# Mutations in a minibinder against Streptomyces WhiB

Target, transcription factor WhiB (possibly one domain of it): MHRMTSTQARRMRRPVLQAAIDAGAKCVQADPDLFFRADGEPASTWQAQRAEAIRFCHGCPVRSACEELALRDGDGNDRIDDLVRGGRSGSELATLRVLQAQRLKAAITADEASDQEWSELATLAVELGSEARRMPTRSGGMPHQAELLSQQNERIAELAAKLAVVRTARRARTGWEVAA

Starting minibinder, 69 residues: LEELFDRLLEHFKNRNITEALQVIALIYATLEARKDEPADKGYIRRVATFLDIFQKFLEDAKAEESREQ

This is the structural model for those sequences.
Amino acid sequence: MHRMTSTQARRMRRPVLQAAIDAGAKCVQADPDLFFRADGEPASTWQAQRAEAIRFCHGCPVRSACEELALRDGDGNDRIDDLVRGGRSGSELATLRVLQAQRLKAAITADEASDQEWSELATLAVELGSEARRMPTRSGGMPHQAELLSQQNERIAELAAKLAVVRTARRARTGWEVAA
Amino acid sequence: LEELFDRLLEHFKNRNITEALQVIALIYATLEARKDEPADKGYIRRVATFLDIFQKFLEDAKAEESREQ
């Protein structure tokens, strides 16, 4: 797995970032409690723990993906510093979120649009599965059966047309028509 | 055939693009291997056309992942 850059992470949709983290996150080898301040933990103890957690994230090939999701999720607080995510303390994440607010708003909006497209495609796939499970009788049997087959064919054609519309909209949004 | 469609839906819901493409290939192979069974040639052709469009959508999505690097 190659090391993901910040530029790459910023351009990716949420599910792609999450998949990269699931596949390559180094922190799965560490005690998960390392990254969170325990209730009542003394400040000096937390400061040492925080530094250790940041060092651990430094070697992670998907640190940039973790950081980007933390920023999009709104993690971190300038008044409460109780976590490390993506190699950043909570106060660092809060500062970065303010500095990058316009970019992050656009990224969150694009994530929502991509999720809606995928949800629509899932609905079309379910409808295809329904139509495929309806076993038409062979033609030449009864007029009723010929009409039912024709109706099934029309629904399949409608599903194909809807998929084509979704694909065209996605290509336009992601610049495929320019690159094609 | 029902099982393969269920698998396609599961992989698609989980955003497993490569696996979904593999299941589409298995559906095509199953349709070819079962051409003597009850589905008529018109139905098989129309389903294959729909799957081809779906496959192209998944391939576009996979290429987008590569181009964003």

The site centred on target Trp118, Leu121, Ala125 and Leu163, a nonpolar helical surface bordered by Arg133, Arg167, Arg170 and Arg171. The binder met it mainly through helices 1 and 3. Nothing was assayed; all structures and effects on binding were model predictions. Each candidate was made from, and compared with, the best design so far, termed the reference.

1. The mutation p.Lys56Gln was predicted to be neutral for binding relative to the starting reference. In binder helix 3, lysine had rested against target Arg167; glutamine kept that contact and added a hydrogen bond, while binder Phe54 lost contact with target Leu121. The extra bond brought no evident net benefit, and the mutation was not kept.

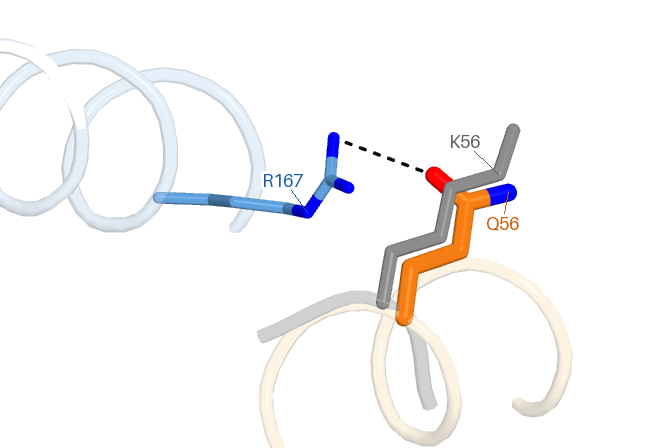
Binder p.Lys56Gln beside target Arg167, with the old side chain gray, the new one orange and the target blue. Only one of the repeated predictions is pictured each time, with dashes for its possible hydrogen bonds; a bond that most other predictions lack is treated as absent in the text.

2. The binder was changed by p.Arg15Glu, and the predicted consequence was impaired binding. In the loop after helix 1, arginine had touched target Pro15 and Trp118 and formed a salt bridge with Asp115. The candidate could not be placed reliably and was dropped. Glutamate may have supplied less packing while facing a like charge.

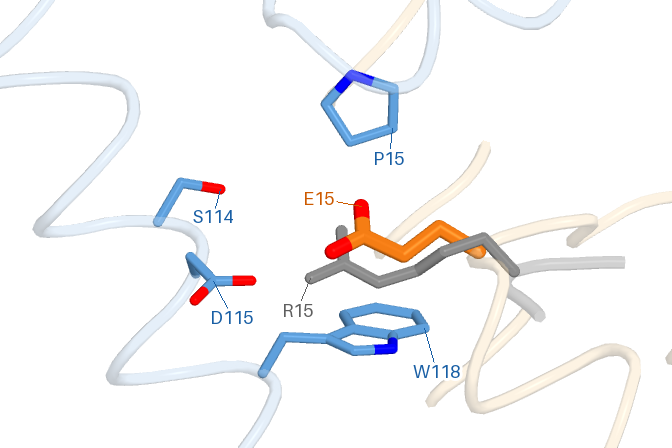
Binder p.Arg15Glu with target Pro15, Asp115 and Trp118.

3. Candidate p.Phe54Lys gave a loss of predicted affinity and was discarded. The helix 3 phenylalanine had lain against target Leu121, Ala125 and Leu163. No dependable binding mode emerged for lysine, plausibly because burying a charge among these nonpolar residues was costly.

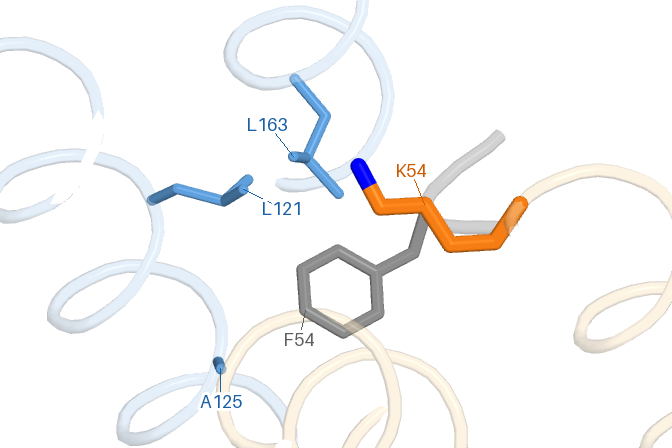
Binder p.Phe54Lys overlaid on the reference pose, with target Leu121, Ala125 and Leu163.

4. The mutation p.Leu9Tyr was predicted to be detrimental to binding, so the reference stood. Leucine in helix 1 had contacted target Ala125 and Val126. The candidate's placement was uncertain, but a larger ring with a polar tip may have fitted poorly against these small side chains.

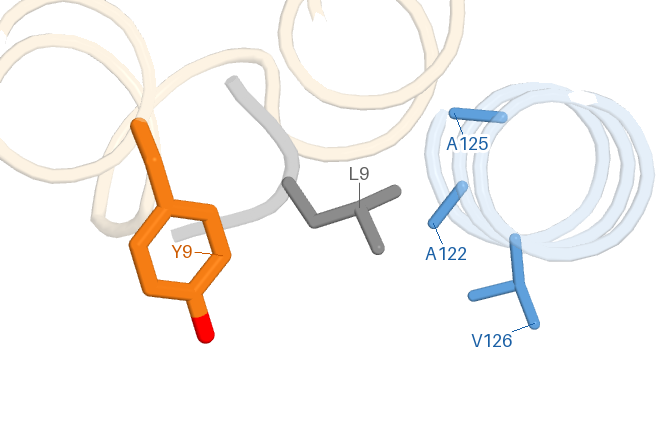
Binder p.Leu9Tyr overlaid on the reference pose, with target Ala122, Ala125 and Val126.

5. The binder received p.Arg15Met and p.Phe50Val together, and modelled binding was impaired. Methionine removed the loop charge that had paired with target Asp115, while valine shortened a helix 3 side chain that had reached target Leu128. The complex was poorly defined, and this pair alone could not apportion the loss. Neither mutation was kept.

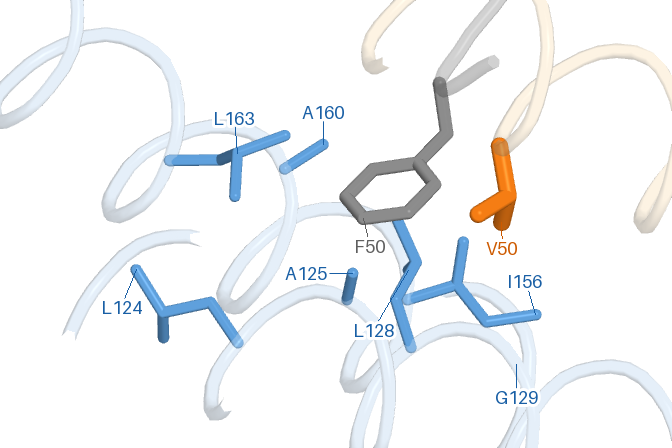
Binder p.Phe50Val with target residues including Leu128, Ile156 and Leu163.

6. Candidate p.Arg15Phe showed lower predicted affinity and was set aside. An aromatic ring might in principle have suited target Pro15 and Trp118, yet no convincing arrangement was found. Nonpolar bulk apparently could not replace the flexible, charged arginine in this binder loop.

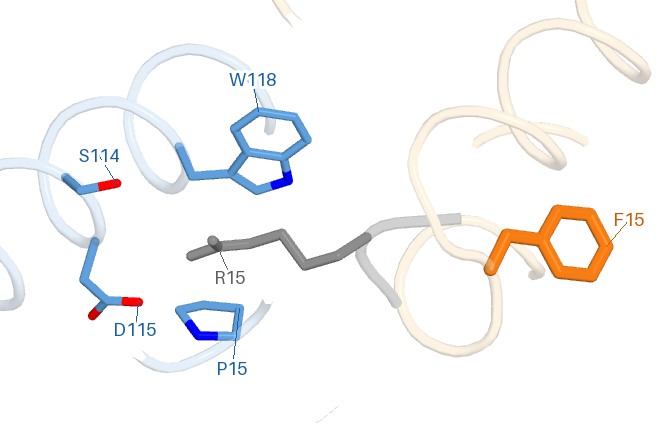
Binder p.Arg15Phe overlaid on the reference pose, with target Pro15, Asp115 and Trp118.

7. The mutation p.Val47Glu was computed to be detrimental to binding and was not adopted. This helix 3 valine had no persistent target contact, and the candidate's position was unresolved, so contacts did not explain the result. A new charge may have disturbed the binder's own packing.

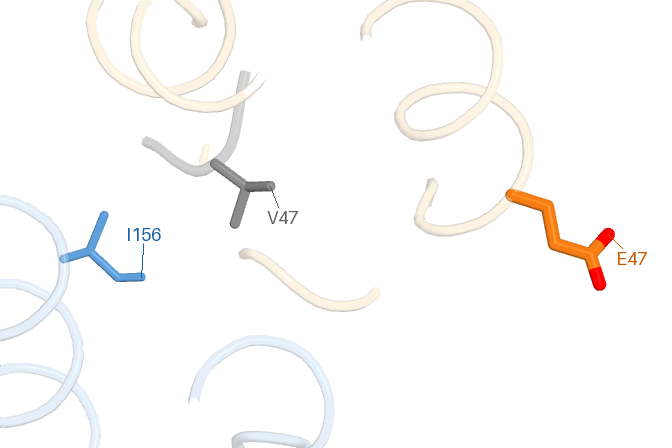
Binder p.Val47Glu overlaid on the reference pose, with target Ile156.

8. The binder was altered by p.Glu37Trp and p.Phe57Gln, with impaired binding predicted. Loop residue Glu37 had made no lasting target contact, whereas Phe57 in helix 3 had engaged target Trp118, Leu121, Arg167 and Arg170. A polar amide at that central position was a plausible cause, but neither mutation was isolated and no trustworthy complex resulted. Both were dropped.

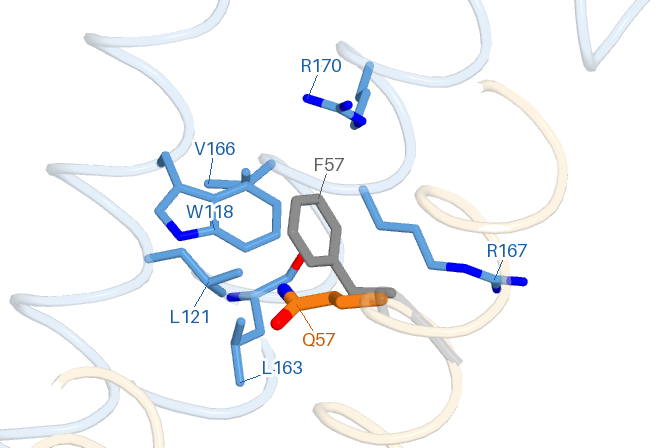
Binder p.Phe57Gln overlaid on the reference pose, with target Trp118, Leu121, Arg167 and Arg170.

9. Candidate p.Arg15Met lost predicted affinity and was rejected. Its docking was uncertain even with binder Phe50 intact, so the loop mutation alone sufficed for a loss. Like glutamate and phenylalanine, methionine lacked arginine's combination of reach and positive charge, which this reference seemed to favor near target Asp115 and Trp118.

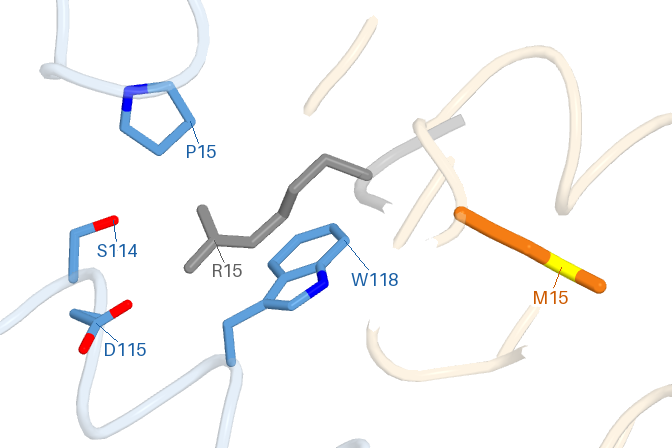
Binder p.Arg15Met overlaid on the reference pose, with target Pro15, Asp115 and Trp118.

10. The mutation p.Leu58Ala was predicted to weaken binding, leaving the reference unchanged. This helix 3 leucine was among the binder residues surrounding target Trp118. The model settled on no clear orientation for the candidate; alanine was probably too short to maintain that packing.

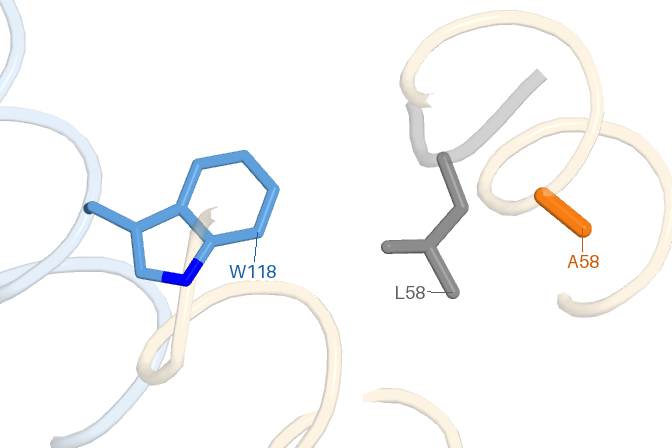
Binder p.Leu58Ala overlaid on the reference pose, with target Trp118.

11. The binder was changed by p.Phe57Ile, and a large enhancement of predicted binding followed. Isoleucine retained contact with target Trp118, Leu121 and Arg167, and exchanged Arg170 for Leu163. Its compact, branched side chain may have seated helix 3 better while preserving the nonpolar character that glutamine lacked. Binder Phe50 also reached target Ala132 and Arg133. The gain came although binder Arg15 lost its salt bridge to target Asp115 and approached the like-charged Arg170, suggesting that this bridge was dispensable here. The candidate became the reference.

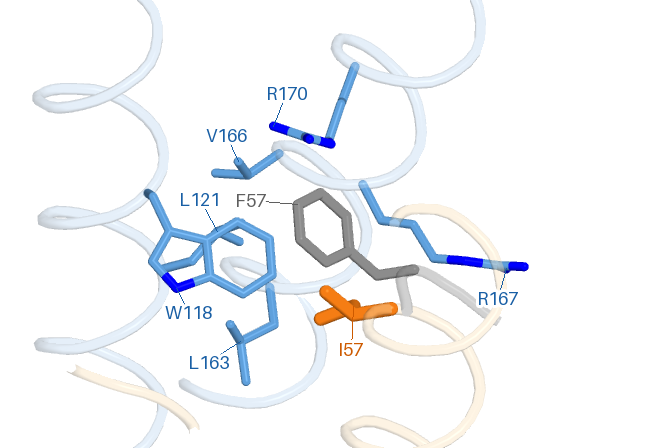
Binder p.Phe57Ile with target Trp118, Leu121, Leu163, Arg167 and Arg170.

12. Candidate p.Phe54Tyr gave a large loss of predicted affinity and was discarded. In the reference, binder Phe54 lay against target Ala125; with tyrosine, no reliable complex formed in the model. As with lysine, this nonpolar site probably could not accommodate a polar group, and the hydroxyl may also have caused crowding.

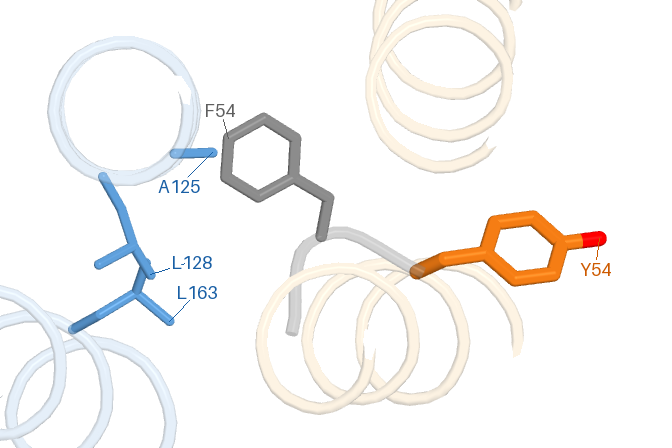
Binder p.Phe54Tyr with target Ala125, Leu128 and Leu163.

13. Together, p.Asp60Glu and p.Glu64His were predicted to be strongly detrimental to binding. In helix 3, Asp60 had formed salt bridges with target Arg167 and Arg171, whereas glutamate kept only the first. Histidine at binder position 64 gave up the bridge to target Arg170 and instead touched Thr174 and Glu177. Binder Ile57 also lost target Leu163. Poorer charge pairing was a likely cause, although the mutations were not separated. Neither was retained.

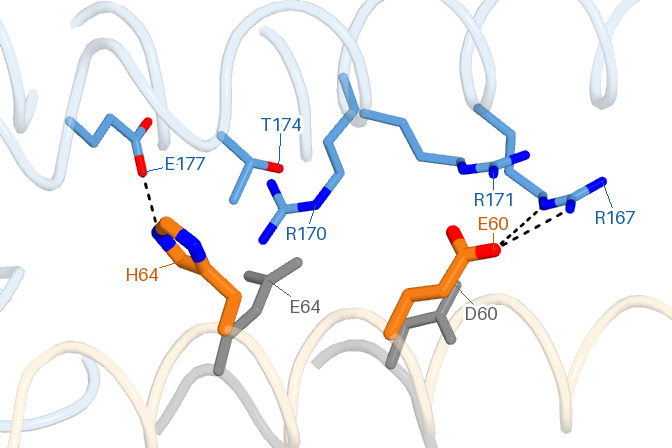
Binder p.Asp60Glu and p.Glu64His with target Arg167, Arg170, Arg171, Thr174 and Glu177.

14. The binder received p.Glu68Phe, and modelled binding was enhanced. In the C-terminal tail, glutamate had touched target Val16; phenylalanine lay against Met12, a suitable nonpolar partner for a ring. Binder Glu65 gained contact with target Pro15, and binder Arg67 hydrogen-bonded to the backbone of target Thr174, suggesting a better-anchored end. This candidate became the reference.

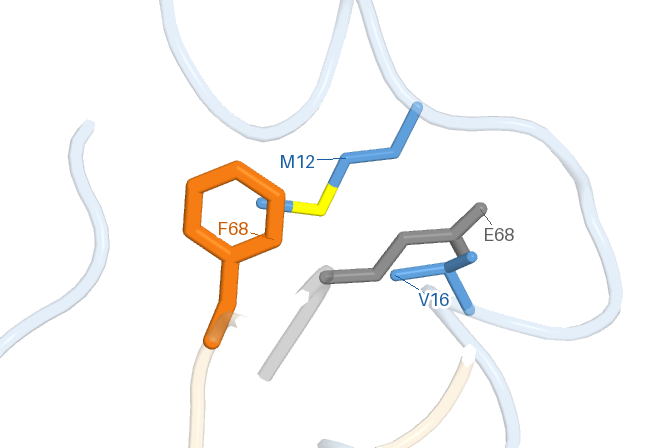
Binder p.Glu68Phe with target Met12 and Val16, the earlier binder overlaid on the new pose.

15. Candidate p.Phe5Ile showed approximate parity in predicted affinity and was not carried forward. Both helix 1 side chains leaned on target Arg133, suggesting that this contact did not require a ring. Small shifts elsewhere, including binder Ile53 moving from target Ala160 to Ala164, brought no net advantage.

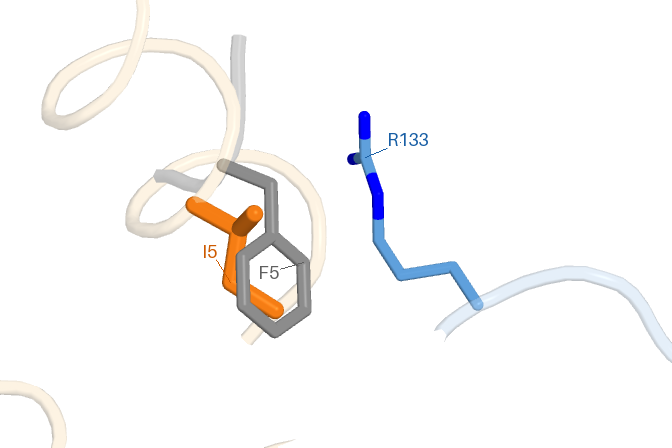
Binder p.Phe5Ile with target Arg133.

16. The pair p.Tyr43Phe and p.Phe54Val was predicted to benefit binding, and both helix 3 mutations were kept. Without its hydroxyl, binder residue 43 still touched target Arg133 but no longer Met135. Valine at binder position 54 only grazed target Ala125, which binder Leu9 and Phe50 now contacted. Binder Thr49 reached target Ile156, while binder Asp6 lost a salt bridge to target Arg133. A smaller nonpolar residue at 54 may have let its neighbors settle closer, but neither mutation could be credited alone.

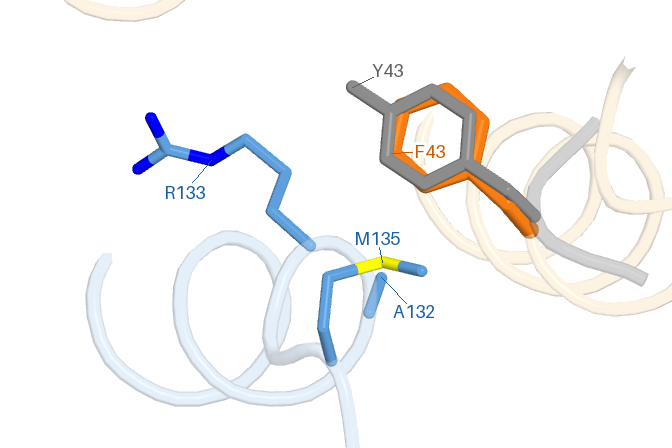
Binder p.Tyr43Phe with target Ala132, Arg133 and Met135.

The best design carried p.Tyr43Phe, p.Phe54Val, p.Phe57Ile and p.Glu68Phe. Its interface was modelled with confidence, and its predicted binding was far better than that of the start.

Final sequence: LEELFDRLLEHFKNRNITEALQVIALIYATLEARKDEPADKGFIRRVATFLDIVQKILEDAKAEESRFQ

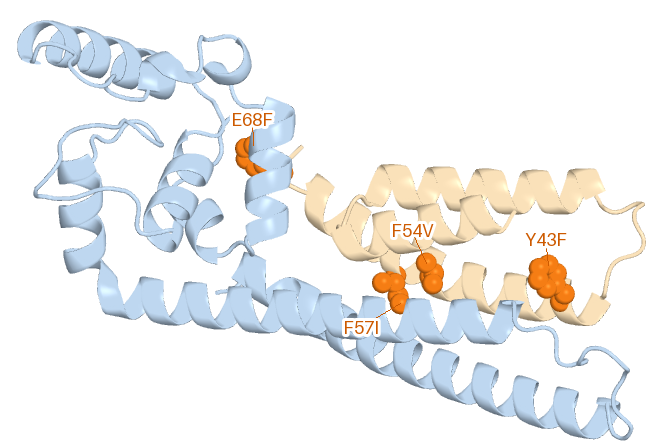
The final complex, with the target pale blue, the binder pale orange and side chains differing from the start as orange spheres.

Overall, the predictions favored a nonpolar binder face over target Trp118, Leu121, Ala125 and Leu163, built from binder Leu9, Phe12, Phe50, Ile53, Ile57 and Leu58. Isoleucine at 57 gave the clearest single gain. Binder position 54 appeared to need a nonpolar residue, with valine supported only alongside Phe43. Around this core, the favored binder residues were Arg15 beside target Trp118, the acidic Asp60 and Glu64 opposite target Arg167, Arg170 and Arg171, and Phe68 against the target's N-terminal region, where it ultimately touched Arg3 and Met4. Binder positions 5 and 56 tolerated the replacements tried. The predictions argued against polar or charged groups at binder position 54, tyrosine at 9, glutamate at 47, alanine at 58, replacing Arg15, and disturbing the acidic pair that faced the target's arginines.